Designing a nanobody against a DUF1902 domain-containing protein

The surface this nanobody covers is made of several strands, their neighbouring loops and one face of a helix. It mixes acidic side chains with small and aliphatic ones, and it belongs to a DUF1902 domain-containing protein from Alphaproteobacteria.

Target sequence: MKHVSIIVRAEWDEEAQVWVATSKDIDGLAVEAESFEALQPKVLAAVTDLVELNGFEGDGSLPDIPVHIMTDQLTRIPNPCH

Starting nanobody (VHH): QVQLQESGGGLVQPGGSLRLSCAASGFTFSLRFMSWVRQAPGKGLEVVSDIYGSGGYTYYADSVRGRFTISRDNAKNTLYLQMNSLKPEDTAVYYCAKIIYLGRGEEEEYRGPGTQVTVSS

A model of the two together, with the target as the first chain:
Amino acid sequence: MKHVSIIVRAEWDEEAQVWVATSKDIDGLAVEAESFEALQPKVLAAVTDLVELNGFEGDGSLPDIPVHIMTDQLTRIPNPCH
Amino acid sequence: QVQLQESGGGLVQPGGSLRLSCAASGFTFSLRFMSWVRQAPGKGLEVVSDIYGSGGYTYYADSVRGRFTISRDNAKNTLYLQMNSLKPEDTAVYYCAKIIYLGRGEEEEYRGPGTQVTVSS
Repeated sequence: MKHVSIIVRAEWDEEAQVWVATSKDIDGLAVEAESFEALQPKVLAAVTDLVELNGFEGDGSLPDIPVHIMTDQLTRIPNPCH
Repeated sequence: QVQLQESGGGLVQPGGSLRLSCAASGFTFSLRFMSWVRQAPGKGLEVVSDIYGSGGYTYYADSVRGRFTISRDNAKNTLYLQMNSLKPEDTAVYYCAKIIYLGRGEEEEYRGPGTQVTVSS
């Protein structure tokens, strides 16, 4: 299977109070961090490492591999009418 | 805190079957990469099988491929290992593990106390 990019899903684990990152594109990617800001560099380092160890079927004509770190977040603002 | 508890081990004849279970708590089970690892007498730990996310992605060591099946029930927070066509070489303590990748081929494991599987005539 050829991949144009790597999709990493980042989700908040409410029970463990950490962000977790996994991917269906990269076997063995299982990273966590206490903040999304700390998660991002860990994900990129882990993806780089796992691609080097296990390979990645991508477009060899490109100088790099795009990585999408995707999350769904709900946030709220104070209700000015309250 | 992570709590993992294995069960279902025992003594079985070669060619037989066992199903291992692992009850999990202290983390959102459905989000996590989970594994079965084993340790045969006098040997190091061997990763037997991995399961990713909601069960769409699985991995097996060559020594068990085609004989063992990993699965999970996210509604029950339970990890399973179905072991068929068991061989004496499968004799080991089997551990349920939550795995975190640390880089450079290294992983951090949170394991339960394990369940003994003995395959002998």

Residues are numbered sequentially along each chain, not by an antibody scheme. All structures and binding changes here are computed predictions, with no measurement to confirm them.

At the start, the binder's first recognition loop, CDR1, lies over target Glu11, Asp13, Glu15 and Val20. CDR2 meets the target between Thr22 and Asp27, while CDR3 reaches target Ala30, Glu32 and the helix around Asp49. Each step applies substitutions to the current lead, meaning the best design so far, and is judged against it.

1. The first step combines p.Leu31Ile in CDR1 with p.Ile100Val in CDR3. In simulations of the complex, this variant is predicted to bind more favorably than the starting design. Binder Ile31 rests against target Glu11, Asp13 and Val20, as leucine did, and the shorter Val100 still meets target Glu32. Elsewhere, binder Tyr57 loses its contact with target Asp27, hydrogen bond included. These contacts do not explain the gain, and neither substitution can be credited alone. Both are carried forward.

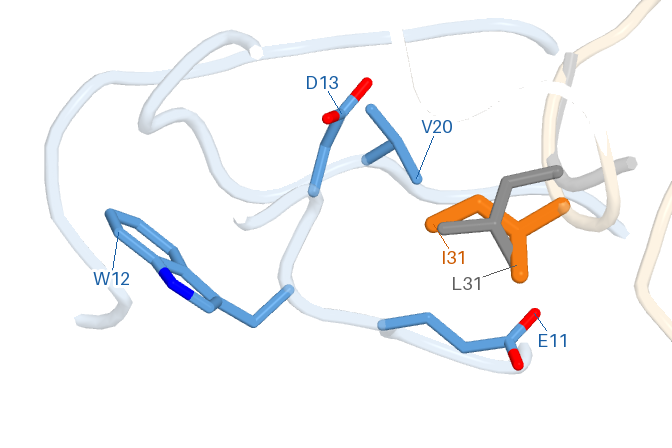
Binder p.Leu31Ile beside target Glu11, Trp12, Asp13 and Val20, with the old side chain gray, the new one orange and target residues blue. Dashes in these pictures mark polar contacts in a single prediction; the discussion ignores those that don't recur across predictions.

2. Next come p.Arg32His and p.Phe33Leu in CDR1, with p.Gly103Ala and p.Glu107Tyr in CDR3. Together they make predicted binding stronger. Binder Arg32 formed salt bridges with target Asp13 and Glu32; histidine instead hydrogen-bonds to Asp13 and stays against target Val20. Binder Leu33 covers target Gly28 and Ala30 as phenylalanine did, and Ala103 only grazes target Asp49. Binder Glu107 had no steady partner, whereas Tyr107 lies against target Gly28 and hydrogen-bonds to its backbone. Glycine leaves its backbone accessible to a ring, and removing a carboxylate may suit an acidic target, though these effects are not isolated. All four substitutions join the current lead.

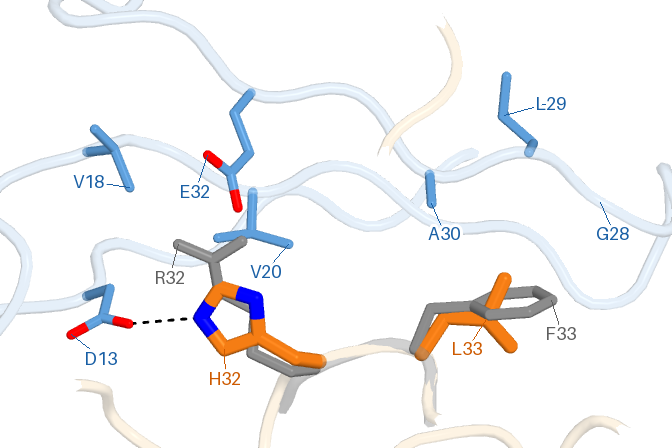
Binder p.Arg32His and p.Phe33Leu with target Asp13, Val20, Gly28, Ala30 and Glu32.

3. This step pairs p.Thr28Ala in CDR1 with p.Tyr101Pro in CDR3. For this variant, the modelled interface binds far worse. The variant cannot be placed reliably, so we reason from what is removed. Binder Thr28 hydrogen-bonds to target Asp13 through both backbone and side chain. Binder Tyr101 pairs its backbone with that of target Ala30, lies along helix residues Ala46, Asp49 and Leu50, and hydrogen-bonds to Asp49. Alanine lacks a hydroxyl, and proline lacks both the aromatic ring and a backbone NH, so either could be costly. Neither is kept.

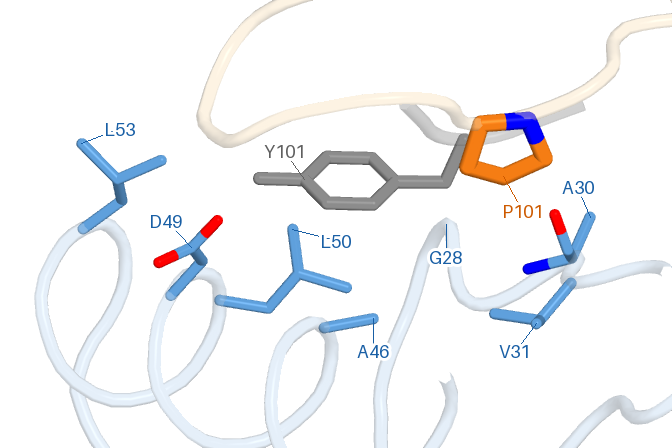
Binder p.Tyr101Pro, laid onto the earlier design's pose, near target Ala30, Ala46, Asp49 and Leu50.

4. Now consider p.Tyr52Phe in CDR2 with p.Arg104Trp in CDR3. The variant is computed to bind much less favorably than the current lead. Binder Tyr52, which at this stage hydrogen-bonds to target Asp27, gives way to a ring resting on target Ser23 and Lys24, while binder Tyr57 picks up a bond to Asp27. Binder Trp104 keeps the backbone hydrogen bond that arginine made to target Asp49. Such modest rearrangements hardly explain so large a loss, although removing a positive charge near an acidic surface may contribute. The current lead stands.

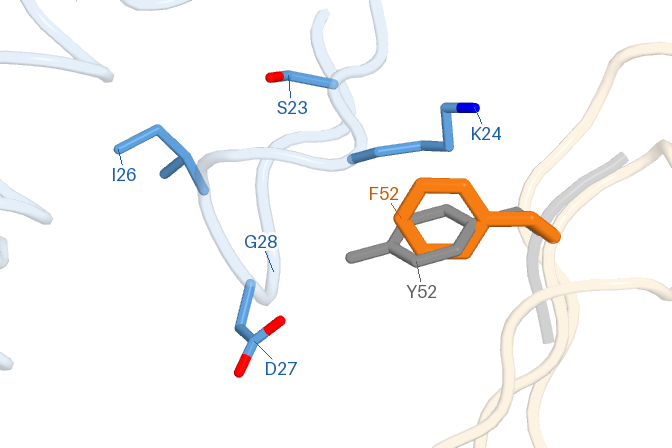
Binder p.Tyr52Phe beside target Ser23, Lys24, Asp27 and Gly28.

5. Here the substitutions are p.Phe27His in CDR1 and p.Ala103Thr in CDR3. They are predicted to make binding much weaker. In the current lead, binder Phe27 only brushes target Asp13, Glu15 and Ala16, and binder Ala103 scarcely reaches target Asp49. The variant yields no dependable model of the complex, so contacts offer little explanation. One possibility is that a more polar ring or a branched side chain disturbs loop shape. Both are set aside.

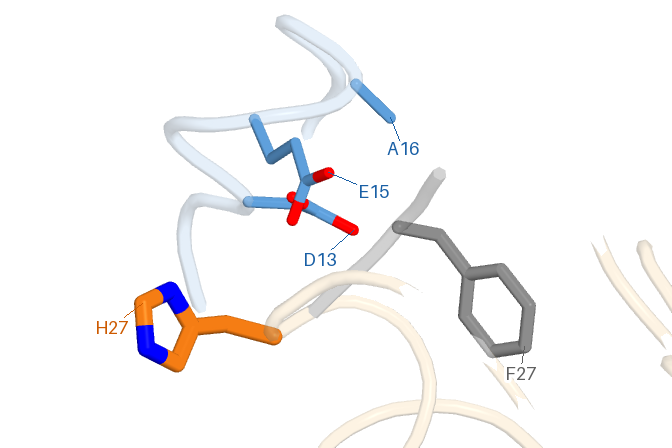
Binder p.Phe27His, superimposed on the earlier design's pose, near target Asp13, Glu15 and Ala16.

6. This step introduces p.Phe29Leu in CDR1 and p.Glu109Leu in CDR3. The resulting interface is computed to bind better. Neither position holds a steady contact with the target, before or after. Elsewhere, binder His32 gains a hydrogen bond to target Glu32, and binder Ser54 gains one to target Glu11. Binder Thr28 loses some packing against target Asp13, and binder Tyr52 loses its bond to target Asp27. The benefit is presumably indirect, arising from loop adjustment or reduced negative charge. Both substitutions enter the current lead.

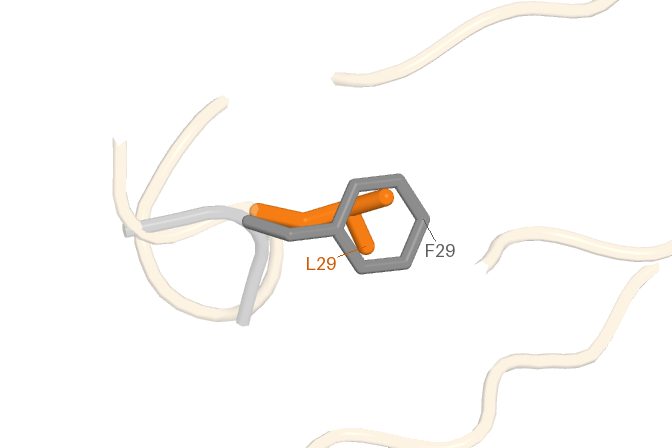
Binder p.Phe29Leu, with no target residue close enough to be drawn.

7. Now p.Phe27Tyr, p.His32Ser, p.Tyr57Ala and p.Tyr101Thr are made together. In the simulated complex, this variant is predicted to bind far less favorably than the current lead. Its position on the target is uncertain. In the current lead, binder His32 bridges target Asp13 and Glu32, Tyr57 leans on target Lys24, and Tyr101 covers the target helix, while Phe27 is peripheral. Serine, alanine and threonine probably cannot span the same distances, but the loss cannot be apportioned among the substitutions. None is retained.

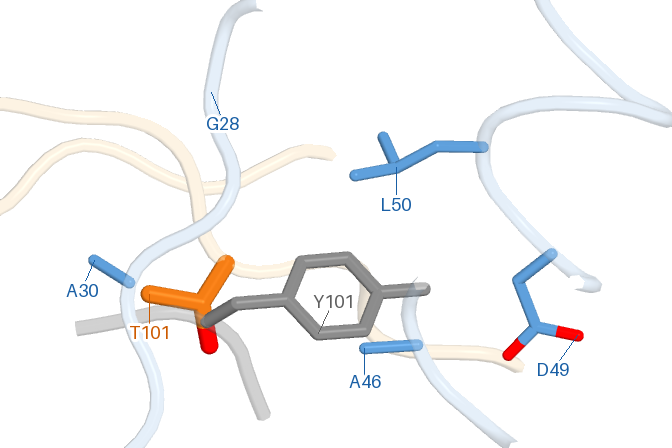
Binder p.Tyr101Thr with target Gly28, Ala30, Ala46, Asp49 and Leu50.

8. The next pair is p.Thr28Arg in CDR1 and p.Ser54Lys in CDR2. They leave predicted binding about the same. Binder Arg28 keeps the backbone hydrogen bond to target Asp13 and lies against that residue, but threonine's side-chain bond is gone. Binder Lys54 rests on target Glu11 without the hydrogen bonds serine made. Neither new cation forms a salt bridge, although general attraction to the acidic surface may offset what is lost. The current lead is unchanged.

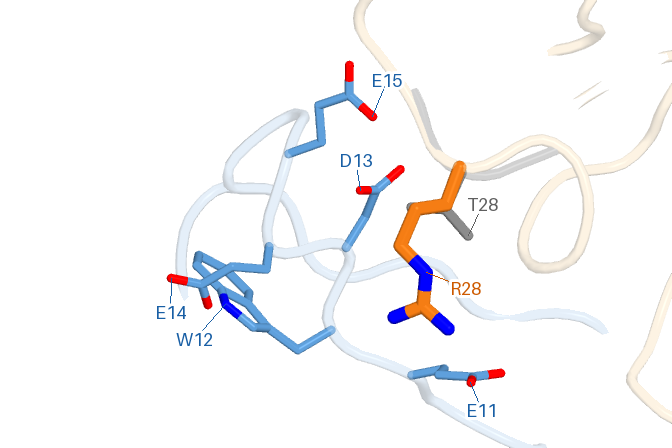
Binder p.Thr28Arg beside the target stretch from Glu11 to Glu15.

9. Here p.Ser54Met accompanies p.Ala103Gly, which restores the starting residue. For this variant, the modelled interface binds about as well as the current lead. Binder Met54 gives up serine's hydrogen bonds and only skims target Glu11, while Gly103 is as marginal to target Asp49 as alanine was. Binder Tyr52 settles against target Ser23 and Lys24 and bonds to the Ser23 backbone. Either this compensates or the serine bonds contribute little. Neither substitution is adopted.

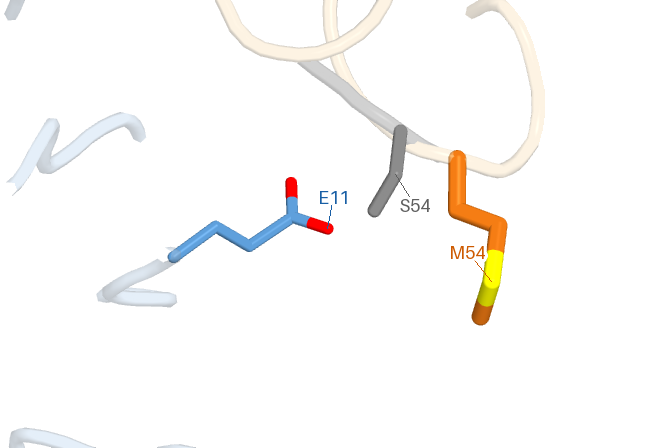
Binder p.Ser54Met next to target Glu11.

10. This step alters CDR1 with p.Gly26Ala, p.Phe27Ala, p.Thr28Ala and p.Leu33Gly. From simulations, the variant is expected to bind much less favorably than the current lead. No trustworthy arrangement of the complex emerges. Beforehand, the backbone of binder Gly26 bonds to target Glu15, Thr28 bonds to target Asp13, and Leu33 covers target Gly28 and Ala30. Removing the threonine hydroxyl, the leucine side chain and the ring of binder Phe27 plausibly costs both contact surface and loop structure. The set is discarded.

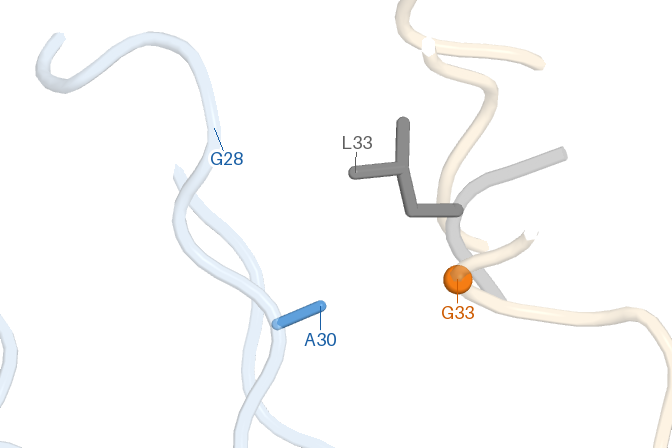
Binder p.Leu33Gly beside target Gly28 and Ala30.

11. Next are p.Ile31Phe in CDR1 and p.Tyr107Arg in CDR3. They make essentially no difference to computed binding. Binder Phe31 still meets target Glu11 and Asp13, but reaches Trp12 in place of Val20. Binder Arg107 has no lasting contact, so tyrosine's packing and hydrogen bond at target Gly28 disappear. Both changes may be tolerated, or a gain at one site may hide a loss at the other. The current lead keeps Ile31 and Tyr107.

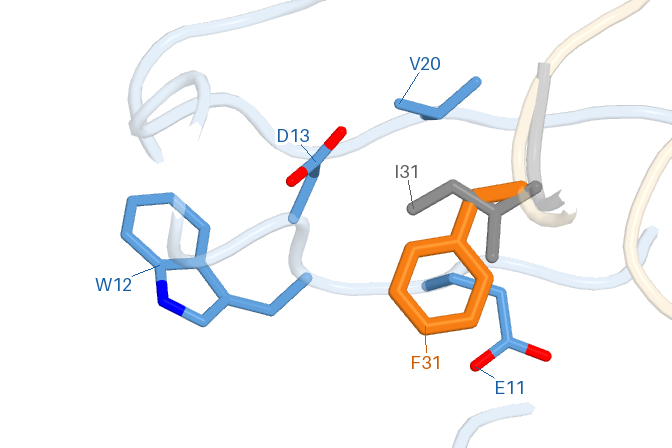
Binder p.Ile31Phe with target Glu11, Trp12, Asp13 and Val20.

12. Now take p.Ile31Asn, p.Ser54Asp, p.Ile99Tyr and p.Tyr107Ser. This interface is predicted to bind far worse. Binder Asn31 hardly engages the patch that isoleucine covered, and Ser107 loses hold of target Gly28. Binder Asp54 forms a salt bridge with target Arg9 but sits near the like charge of target Glu11. Binder Tyr99 adds packing at target Gly28 and Ala30, Arg104 gains a salt bridge to target Glu52, and Tyr101 loses its packing against target Asp49. Lost nonpolar contact and charge repulsion seem to outweigh the additions, so new salt bridges alone are a poor guide. Nothing is carried forward.

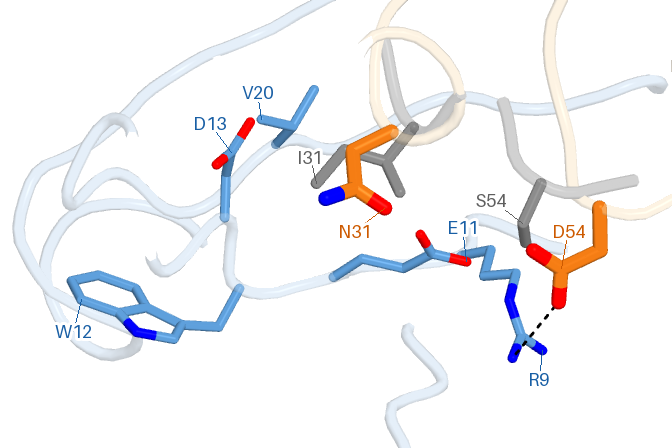
Binder p.Ile31Asn and p.Ser54Asp near target Arg9, Glu11, Trp12, Asp13 and Val20.

13. This step joins p.Gly26Tyr in CDR1 to p.Tyr57Gln in CDR2. In simulations, the variant is predicted to bind about as favorably as the current lead. Binder Tyr26 loses glycine's backbone hydrogen bond to target Glu15 and makes only glancing contact with Glu15 and Ala16. Binder Gln57 lies against target Lys24 as tyrosine did, suggesting that this contact does not require a ring. The current lead stays as it is.

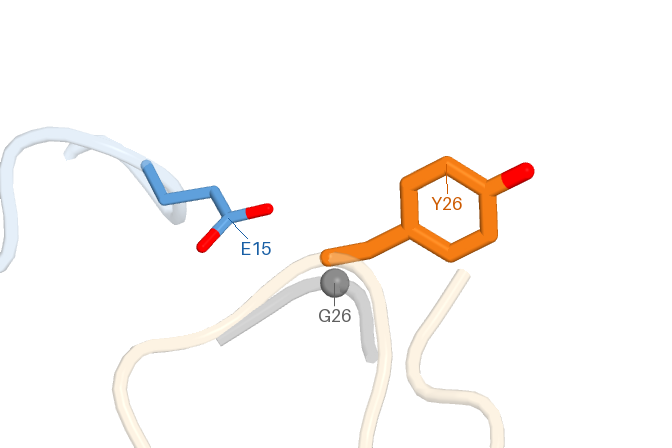
Binder p.Gly26Tyr beside target Glu15.

14. Here the substitutions are p.Tyr52Asp and p.Arg104Leu. They make predicted binding weaker. Binder Tyr52 by now only brushes target Ser23, Asp27 and Gly28, and aspartate sits just as loosely by target Thr22, Ser23 and Lys24. Binder Leu104 preserves the backbone bond to target Asp49, while Ser54 loses a hydrogen bond to target Glu11. Both substitutions make the binder more negative, which may be unfavorable here. As in step 4, positions 52 and 104 change together, so their effects cannot be separated. Neither is kept.

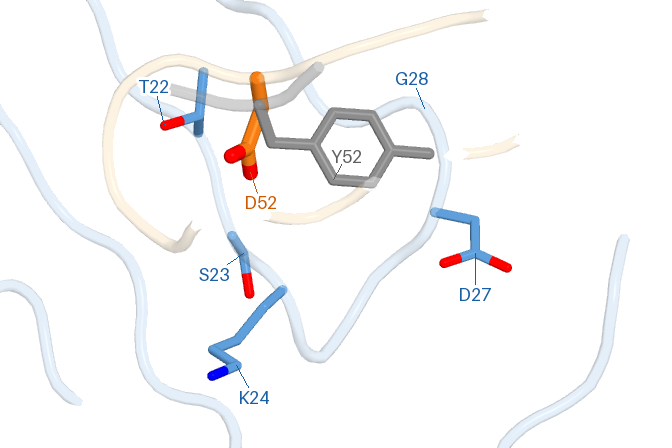
Binder p.Tyr52Asp with target Thr22, Ser23, Lys24, Asp27 and Gly28.

15. Now p.His32Tyr is paired with p.Tyr101Phe. For this variant, the computed interface binds far worse. Binder Tyr32 still hydrogen-bonds to target Asp13 and lies against Asp13, Val20 and Glu32, but histidine's bond to Glu32 is lost. Binder Phe101 retains the backbone pairing and helix contacts, yet has no hydroxyl to offer target Asp49. Since packing survives, the likely cost is leaving target carboxylates without these donors, though either site could dominate. The current lead stands.

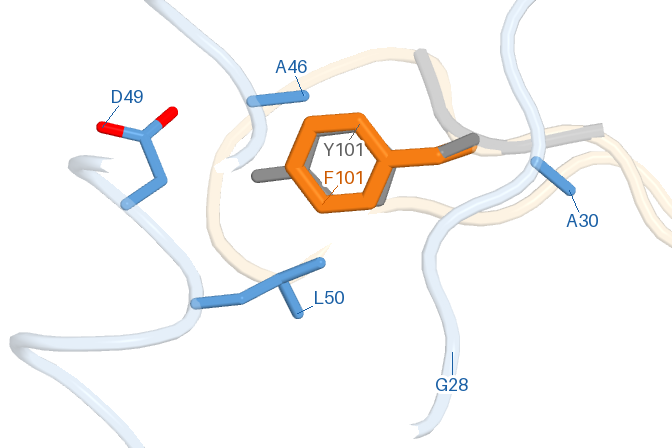
Binder p.Tyr101Phe beside target Gly28, Ala30, Ala46, Asp49 and Leu50.

16. This step combines p.Phe27Arg, p.Leu33Ser, p.Tyr101Val and p.Tyr107Lys. The variant is computed to bind far less favorably than the current lead. Its placement is too uncertain for new contacts to be assigned. The binder loses the Phe27 ring, the Leu33 and Tyr107 side chains that cover target Gly28, and the Tyr101 ring along the target helix. Stripping so much nonpolar surface is a plausible cause, but no substitution is isolated. None is adopted.

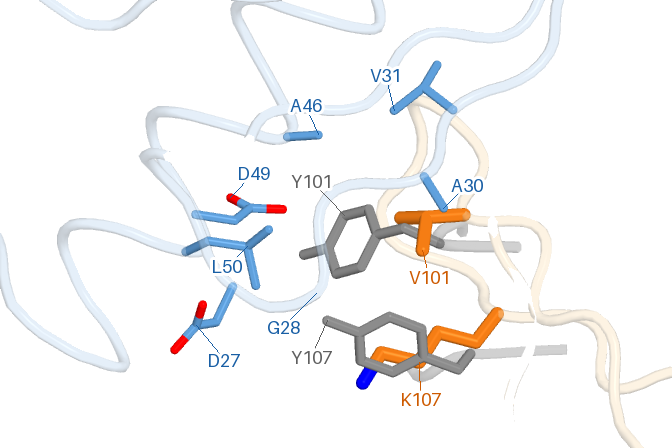
Binder p.Tyr101Val and p.Tyr107Lys, laid onto the earlier design's pose, near target Asp27, Gly28, Ala30, Ala46, Asp49 and Leu50.

The best design overall comes from step 6 and carries p.Phe29Leu, p.Leu31Ile, p.Arg32His, p.Phe33Leu, p.Ile100Val, p.Gly103Ala, p.Glu107Tyr and p.Glu109Leu. It is predicted to bind far better than the start, with moderate confidence in the modelled interface.

Final nanobody: QVQLQESGGGLVQPGGSLRLSCAASGFTLSIHLMSWVRQAPGKGLEVVSDIYGSGGYTYYADSVRGRFTISRDNAKNTLYLQMNSLKPEDTAVYYCAKIVYLARGEYELYRGPGTQVTVSS

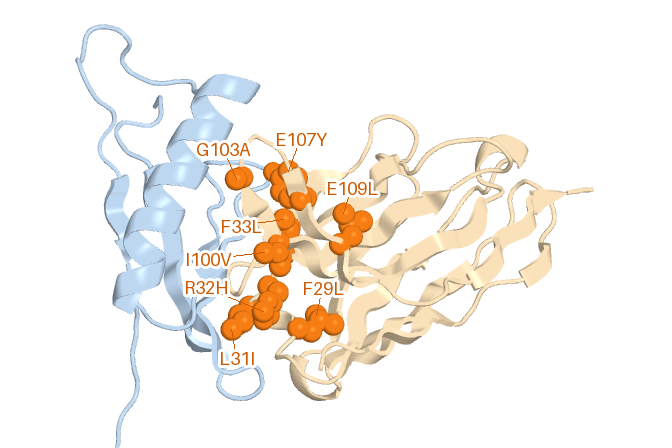
The whole final complex, with the target pale blue, the binder pale orange and side chains that differ from the start as orange spheres.

The predictions favor a binder that offers hydrogen-bond donors to this target's carboxylates while covering the nonpolar patches between them. In CDR3, they favor Tyr101, with its backbone paired to target Ala30, its ring on the helix and its hydroxyl at target Asp49. Every variant replacing it fares far worse, though each also carries other changes. Nearby, binder Lys98 forms a salt bridge with target Glu32, and Val100 rests on the same residue. In CDR1, the predictions favor His32 between target Asp13 and Glu32, a backbone bond from position 28 to target Asp13, and hydrophobic side chains at 31 and 33.

Binder positions 26, 54, 57 and 107 appear more permissive, each accepting a quite different residue in at least one combination. Binder Phe27, Tyr52 and Arg104 are safer retained despite their sparse side-chain contacts. The predictions argue against shrinking several contact residues at once, removing donors from the target's acidic groups, or adding negative charge beside them, and they show no gain from simply adding positive charge.